# Refining a nanobody against ribosomal protein uS9

The target is uS9, a protein of the small ribosomal subunit. The binder is a nanobody, which meets a patch of loops and helices using its three variable loops (CDR1, CDR2 and CDR3) and part of its framework.

Target sequence: MSDYIIKVGKRKTAIARAIIRKGSGKFLINGYPIELYPIEILREKMLEPIRILGDRSKEIDIDVNVHGGGNTGQADATRTAMAKAIIEYFKDSDLEAEIRAYDRSMLVNDVRRKMPKKPMGYGARAKRQKSYR

Starting nanobody: DVQLVESGGGLVQPGGSLRLSCAASGRTSSIYAMGWFRQAPGKEREFIGAIRLSNGNLYYALSEKGRFTISRDNSKNTLYLQMNSLRPEDTAVYYCAAWSLDRRSREISHYWGQGTLVTVSS

Predicted starting complex, target first:
């Protein structure tokens, strides 16, 4: 059994891989602490999953490697990767519900189509009209 | 744009102490944090600690807390790393780093010094 879990977050061309393991509350982006990130709104965005997690954040370390895109895209990808990582690590449905209530976009990779789980049938409620399209 | 020059490395006995210095020059007004990393032979570069310049807050890798102390010269862009109780496993090339933010373009830039070798051996 592996000692760690890897999750991926994407925002446009930015791709973040979060590696989570038992630890002491160390959260890194590309080798340095997220708390040192200079842009306040992006720093706070990336830390949102950890703040929702609360005191349990002291039980884990997360290393994020992110590339591609710009600063905002990388921050969004990082946030998503971290949120997915803590959900998988703790396997806690209440935690997942809290994250979704806070911001559903945190758990969804942002692709150009937006909402990839939008109503499945683009035009498909036309099941009643399928035969004449 | 920014130049970082480390000094103070050398050979030291186990249990000894060294103080590393890092002088920043060039376009230093946009630097918001400075810090130290090290790279032991055959290992990845490891974060030691850093200071945010706006408020003086210090951030340390947990494993290095207590033996290593980061400080800064208030009148200069000079960062220090005081290393005490040195052990053979502290042998590494020590790098100074600086992070800058261009507030108009929002570009984040990273700068590294050349490194200074610290060898802990009897």
């Amino acid at each position: 059994m592996s000692d760690y879990i890897i999750k991926v977050g994407k925002r446009k061309t930015a791709i973040a891989r979060a590696i989570i393991r038992k630890g002491s509350g160390k959260f890194l982006i590309n080798g340095y602490p997220i708390e040192l990130y200079p842009i306040e709104i992006l720093r706070e965005k990336m830390l949102e999953p950890i703040r929702i997690l609360g005191d349990r954040s002291k039980e884990i370390d997360i290393d994020v490697n992110v590339h591609g895109g710009g600063n905002t895209g990388q921050a969004d990808a990082t946030r998503t990767a971290m949120a997915k990582a803590i959900i998988e690590y703790f396997k806690d449905s209440d935690l997942e519900a809290e994250i979704r209530a806070y911001d559903r976009s945190m758990l969804v990779n942002d692709v150009r189509r937006k909402m990839p789980k939008k109503p499945m049938g683009y035009g498909a409620r036309a099941k009643r009209q399928k035969s004449y399209r | 744009d920014v130049q970082l020059v480390e000094s103070g490395g050398g050979l030291v006995q186990p249990g000894g102490s060294l103080r590393l210095s890092c002088a920043a020059s060039g376009r230093t007004s946009s630097i918001y944090a400075m810090g130290w990393f090290r790279q032991a032979p055959g290992k990845e570069r490891e974060f030691i600690g850093a200071i945010r310049l706006s408020n003086g807050n210090l951030y340390y890798a947990l494993s290095e807390k207590g033996r290593f102390t980061i400080s800064r010269d208030n009148s200069k862009n000079t960062l220090y790393l005081q290393m005490n109780s040195l052990r053979p496993e502290d042998t590494a090339v020590y790098y100074c780093a600086a992070w800058s933010l261009d507030r108009r373009s929002r570009e984040i830039s990273h700068y590294w010094g050349q490194g200074t070798l610290v060898t802990v051996s009897s």

The site centres on the target's Y32, P33, Y37, P38 and I39 in loops and E35 and L36 in a helix, with R43 and N71 nearby. Numbering is sequential along each chain, not by an antibody scheme. All structures and outcomes here are computed, and none was measured in a laboratory.

## Round 1: Y32F/W99I

The binder's Y32, in CDR1, rests on target P38, while W99 in CDR3 lies against the target's own Y32. After Y32F/W99I, the binder is predicted to bind far more tightly, and this variant becomes the current lead.

F32 still meets P38, and I99 reaches target L36 and P38 as well as Y32. Elsewhere, binder F37 gains target G31 and Y32, binder R52 loses a hydrogen bond to the L36 backbone, and binder E44 approaches the like-charged target D63. Isoleucine may fit this nonpolar patch better than tryptophan, though this round alone cannot separate the substitutions.

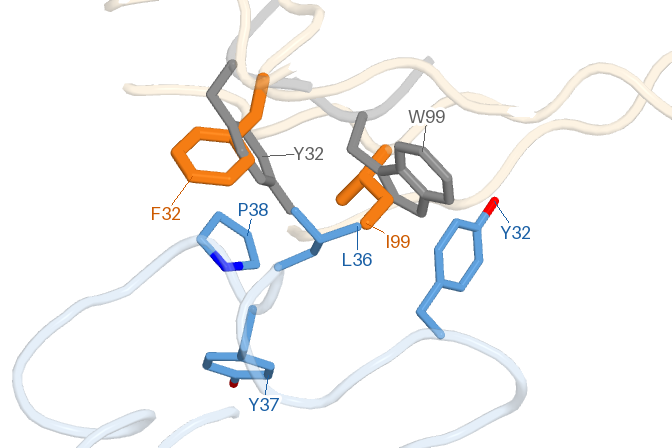
Y32F/W99I beside target Y32, L36, Y37 and P38, with old side chains gray, new ones orange and target residues blue. The close-ups each come from a single predicted structure, whose polar contacts are dashed; a bond that most other predictions lack is treated as absent in the text.

## Round 2: A50V

A50 in CDR2 touches target L36. The predicted effect of A50V, relative to the current lead, is to reduce binding sharply, so alanine stays.

The variant cannot be placed reliably on the target. There is probably too little room beside L36 for valine's extra methyl groups.

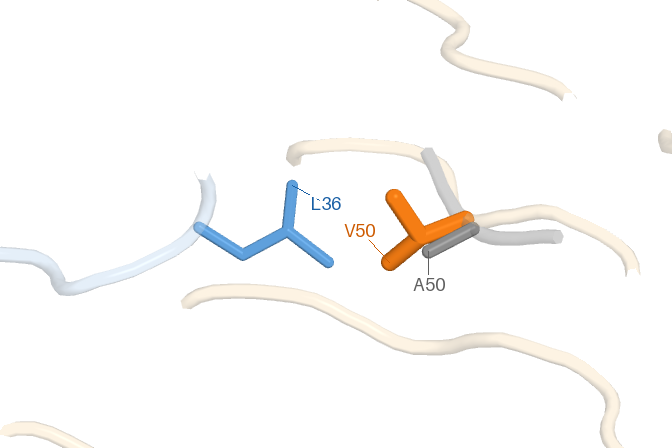
A50V beside target L36.

## Round 3: I99V

Binder I99 lies against target Y32, L36 and P38. The I99V variant is expected to leave the nanobody about as able to bind, and the lead keeps isoleucine.

Valine retains only the P38 contact, while binder E44 moves away from target D63. A slightly shorter branched side chain apparently suffices.

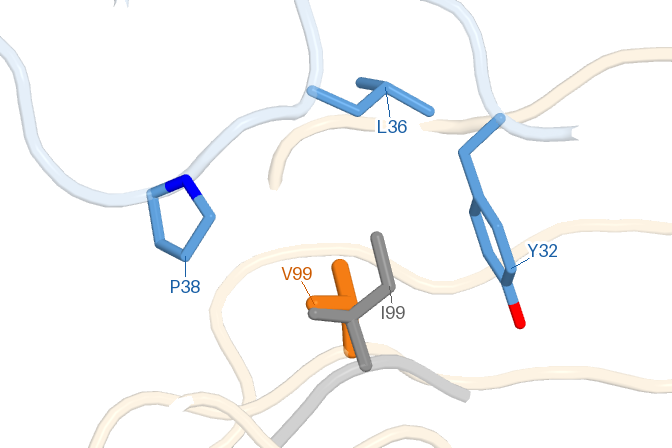
I99V with target Y32, L36 and P38.

## Round 4: I99P

Proline now replaces the same isoleucine amid target Y32, L36 and P38. The variant's affinity is estimated to be far lower than the current lead's, and it is set aside.

No dependable model of the complex emerges. Proline restricts the backbone and removes its amide hydrogen, which may distort the start of CDR3.

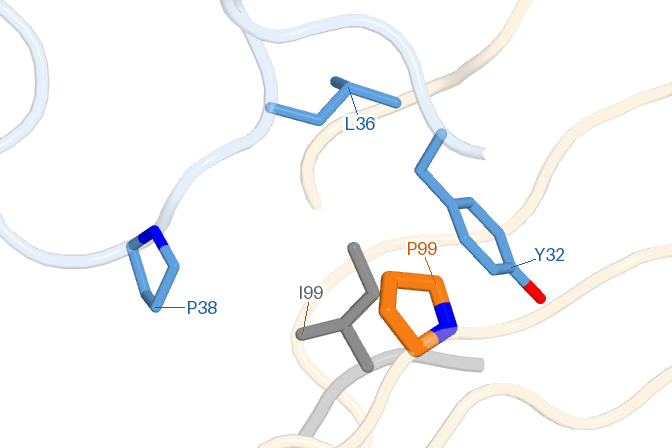
I99P with target Y32, L36 and P38.

## Round 5: I99Y

I99Y puts an aromatic ring where isoleucine meets target Y32, L36 and P38. If the binder carries it, it is predicted to bind much less strongly, so I99 remains.

The binding geometry is uncertain. A long, flat side chain with a polar tip may fit poorly where compact isoleucine and valine are accepted.

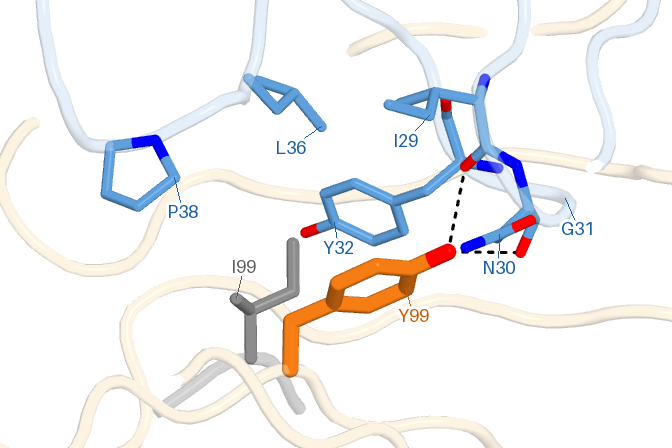
I99Y with target I29, N30, G31, Y32, L36 and P38.

## Round 6: Y59L

Y59 in CDR2 leans on target L36. After Y59L, the binder is expected to bind more tightly, and the substitution joins the lead.

L59 touches both E35 and L36 of the target. Contacts from binder F37 to target G31 and from binder A97 to target Y32 disappear, as does binder E44's approach to target D63. Leucine may follow this surface more closely than a rigid ring does.

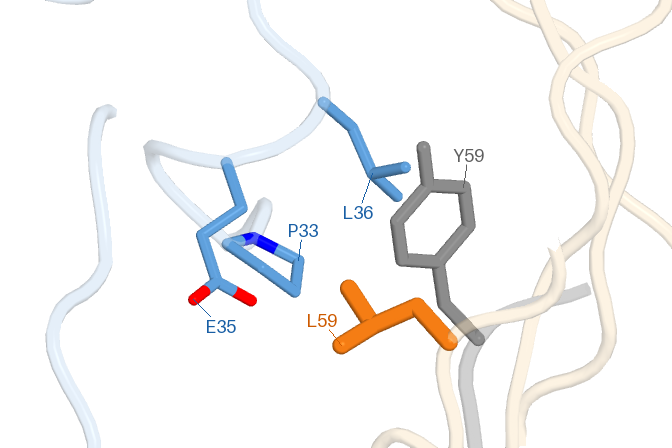
Y59L near target P33, E35 and L36.

## Round 7: F32Y

Binder F32, which touches target L36 and P38, returns to tyrosine. The modelled effect on binding is essentially nothing, and the lead keeps phenylalanine.

Tyrosine holds on to P38 and trades the L36 contact for a hydrogen bond to target R43. Since either ring serves, W99I probably supplied most of the first round's gain.

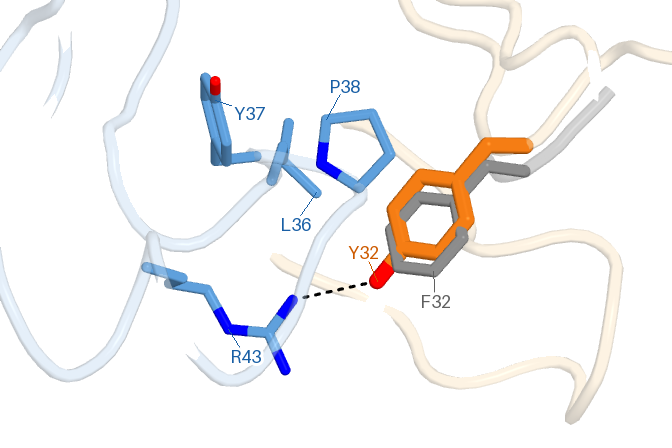
F32Y with target L36, Y37, P38 and R43.

## Round 8: L59K/I99Y

Binder L59 contacts target E35 and L36, and I99 contacts target Y32, L36 and P38. The L59K/I99Y variant is predicted to leave the nanobody far less able to bind, and it is dropped.

The complex cannot be modelled with confidence. I99Y was already very damaging alone and could explain the loss. Lysine might in principle pair with E35, but it brings no evident rescue, and its own effect is unknown.

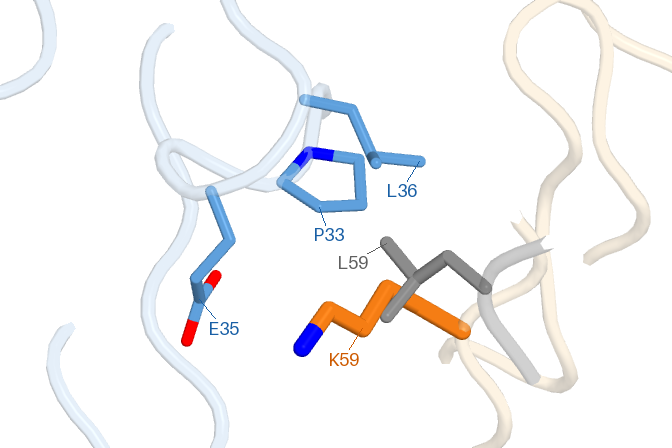
L59K near target P33, E35 and L36.

## Round 9: R52I/R106G

R52 in CDR2 sits near the similarly positive target R43, and R106 in CDR3 makes a backbone hydrogen bond to target N71. The R52I/R106G variant's affinity is estimated to be close to that of the current lead, which stands.

I52 only grazes target E35 and L36, and G106 keeps the bond to N71, which needs no side chain. Neither arginine appears essential, although opposing effects could cancel.

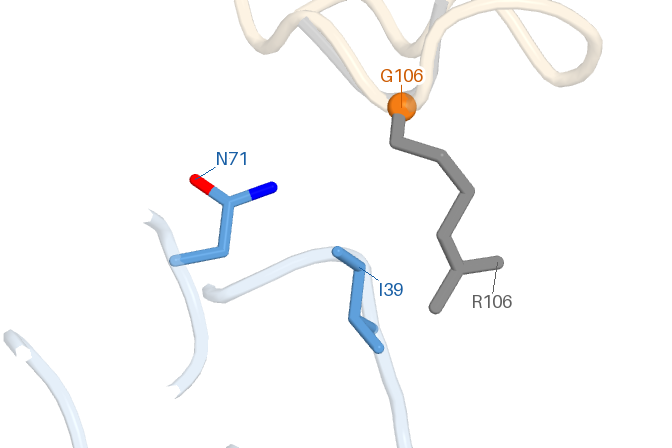
R106G with target I39 and N71.

## Round 10: F32Y/L101S

Binder F32 lies on target L36 and P38, while L101 in CDR3 covers target P38 and I39. If given F32Y/L101S, the binder is expected to bind much less strongly, so neither substitution is kept.

No trustworthy arrangement is found. Because F32Y alone was neutral, L101S is the likely cause: small, polar serine cannot replace leucine's hydrophobic surface.

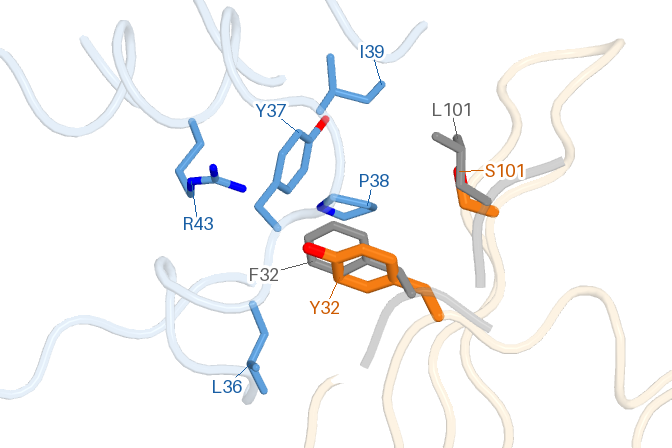
F32Y/L101S with target L36, Y37, P38, I39 and R43.

## Round 11: I99A

Binder I99, in contact with target Y32, L36 and P38, is trimmed to alanine. After I99A, predicted binding is far looser, and the lead is unchanged.

The variant's position on the target is unresolved. A lone methyl group probably leaves a gap that valine is still large enough to fill.

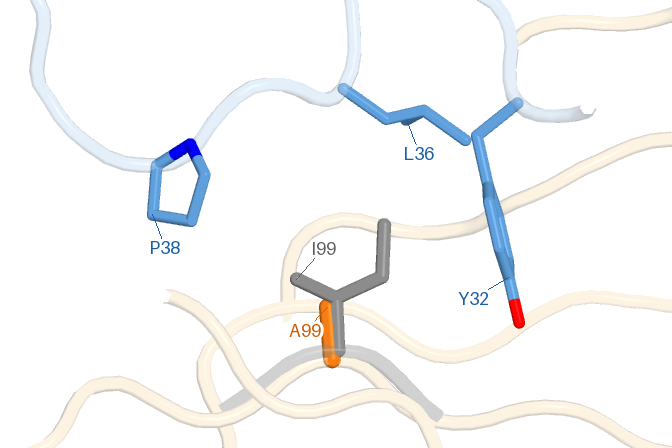
I99A laid onto the earlier design's pose, with target Y32, L36 and P38.

## Round 12: L101I

Binder L101 rests against target P38 and I39. What L101I does to computed binding is next to nothing, so leucine stays.

Isoleucine touches the same residues. Together with the serine result, this suggests that nonpolar bulk matters here more than where the chain branches.

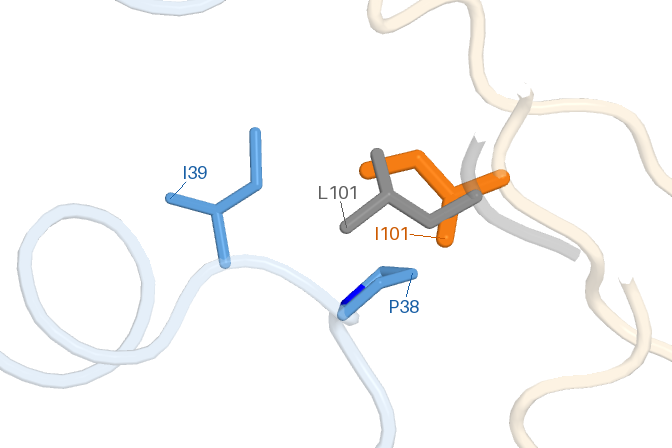
L101I beside target P38 and I39.

## Round 13: R106F

Binder R106 holds target N71 through a backbone hydrogen bond. The R106F variant is predicted to leave the nanobody about equally able to bind, and it is not adopted.

F106 preserves that bond and adds contact with target I39, while binder L62 meets target S24. The extra contacts bring no clear benefit, consistent with a position that works mainly through its backbone.

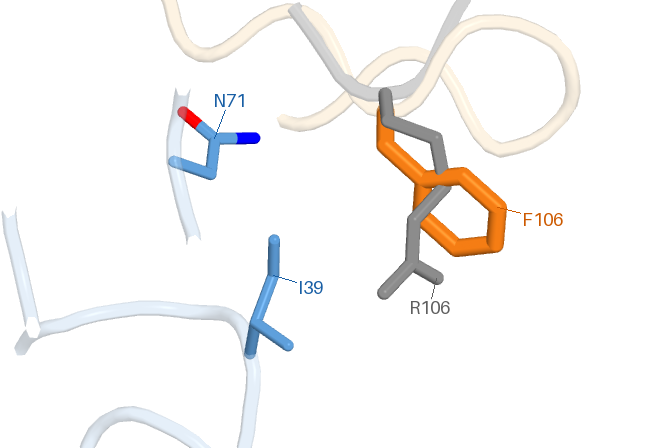
R106F with target I39 and N71.

## Round 14: H110L

H110 in CDR3 lies against target Y32. The H110L variant's affinity is estimated to be higher than the current lead's, and it takes over as lead.

Leucine touches the same tyrosine, so the contacts alone do not explain the gain. It may be easier to bury against the ring than the more polar histidine.

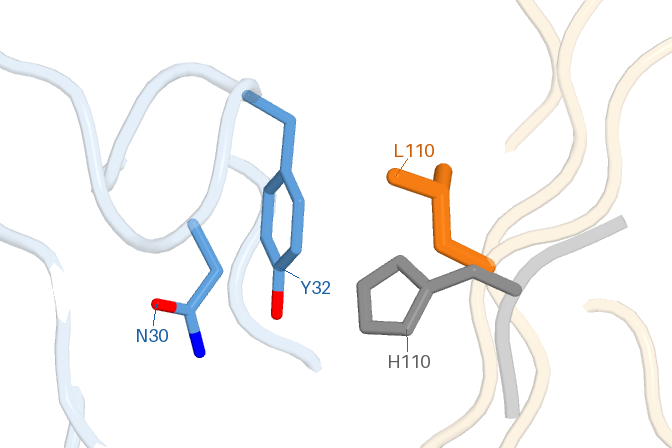
H110L near target N30 and Y32.

## Round 15: I108F

I108 in CDR3 nestles against target Y37, P38 and I39. If it becomes phenylalanine, the binder is expected to bind far less strongly, so isoleucine is retained.

The prediction settles on no reliable binding mode. The larger ring probably crowds a space that isoleucine already fills.

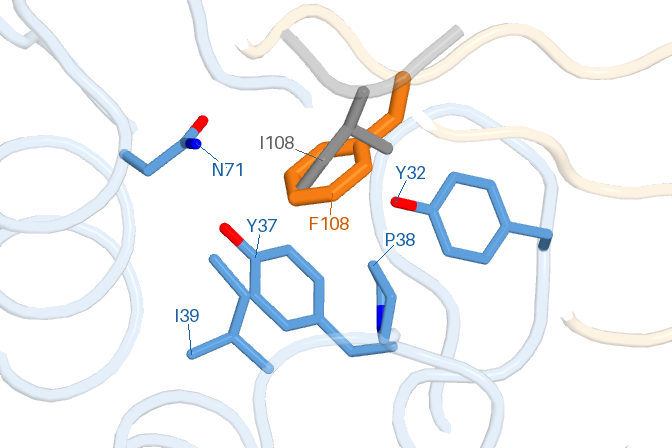
I108F with target Y32, Y37, P38, I39 and N71.

## Round 16: A33L

A33 in CDR1 just brushes target L36. After A33L, the binder is predicted to bind much more loosely, and alanine stays.

L33 makes fuller contact with L36, but binder F32 loses target L36, binder F37 loses target Y32, and binder L101 loses target P38. The added bulk seems to push neighbouring parts of the interface apart.

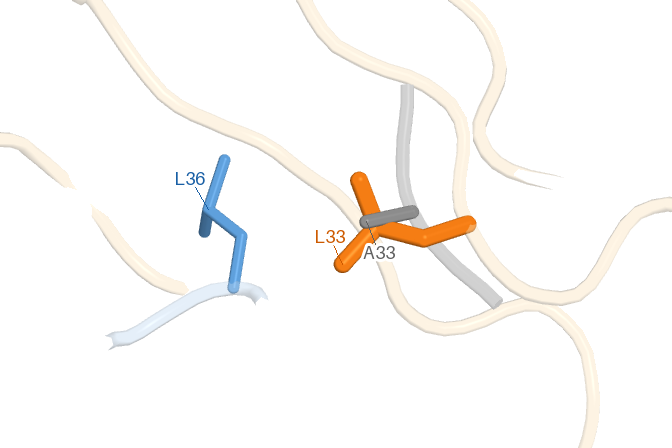
A33L beside target L36.

## The resulting design

The best design overall is Y32F/Y59L/W99I/H110L, from round 14, and it is predicted to bind far better than the start.

Final sequence: DVQLVESGGGLVQPGGSLRLSCAASGRTSSIFAMGWFRQAPGKEREFIGAIRLSNGNLLYALSEKGRFTISRDNSKNTLYLQMNSLRPEDTAVYYCAAISLDRRSREISLYWGQGTLVTVSS

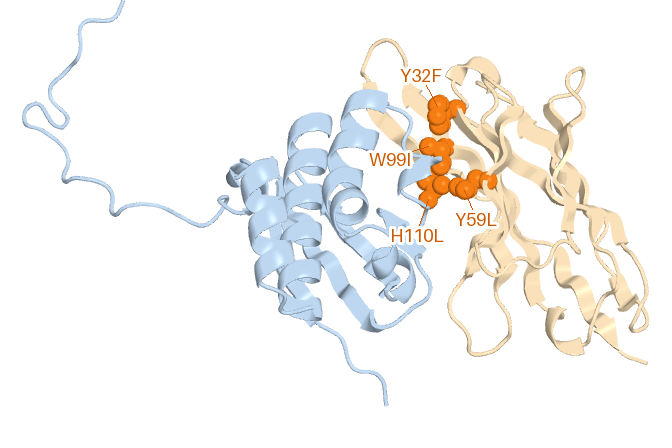
The whole final complex, with the target pale blue, the binder pale orange and side chains that differ from the start as orange spheres.

## What this target wants from a binder

The predictions favor closely fitted nonpolar side chains over target Y32, L36, P38 and I39. CDR3 supplies much of this, with isoleucine or valine at 99, leucine or isoleucine at 101, isoleucine at 108, and leucine rather than histidine at 110. Around target L36, they favor leucine over tyrosine at binder position 59, and alanine at 33 and 50. Binder position 32 accepts phenylalanine or tyrosine against target P38. Framework F37 and F47 add packing but were never varied.

Polar contacts look less demanding. Binder position 106 keeps its backbone bond to target N71 with arginine, glycine or phenylalanine. Binder R52, though hydrogen-bonded to the target's E35 backbone in the final model, appears replaceable, at least alongside R106G.

The predictions argue against extra bulk at binder positions 33, 50 and 108, against proline, alanine or large aromatics at 99, and probably against a small polar residue at 101.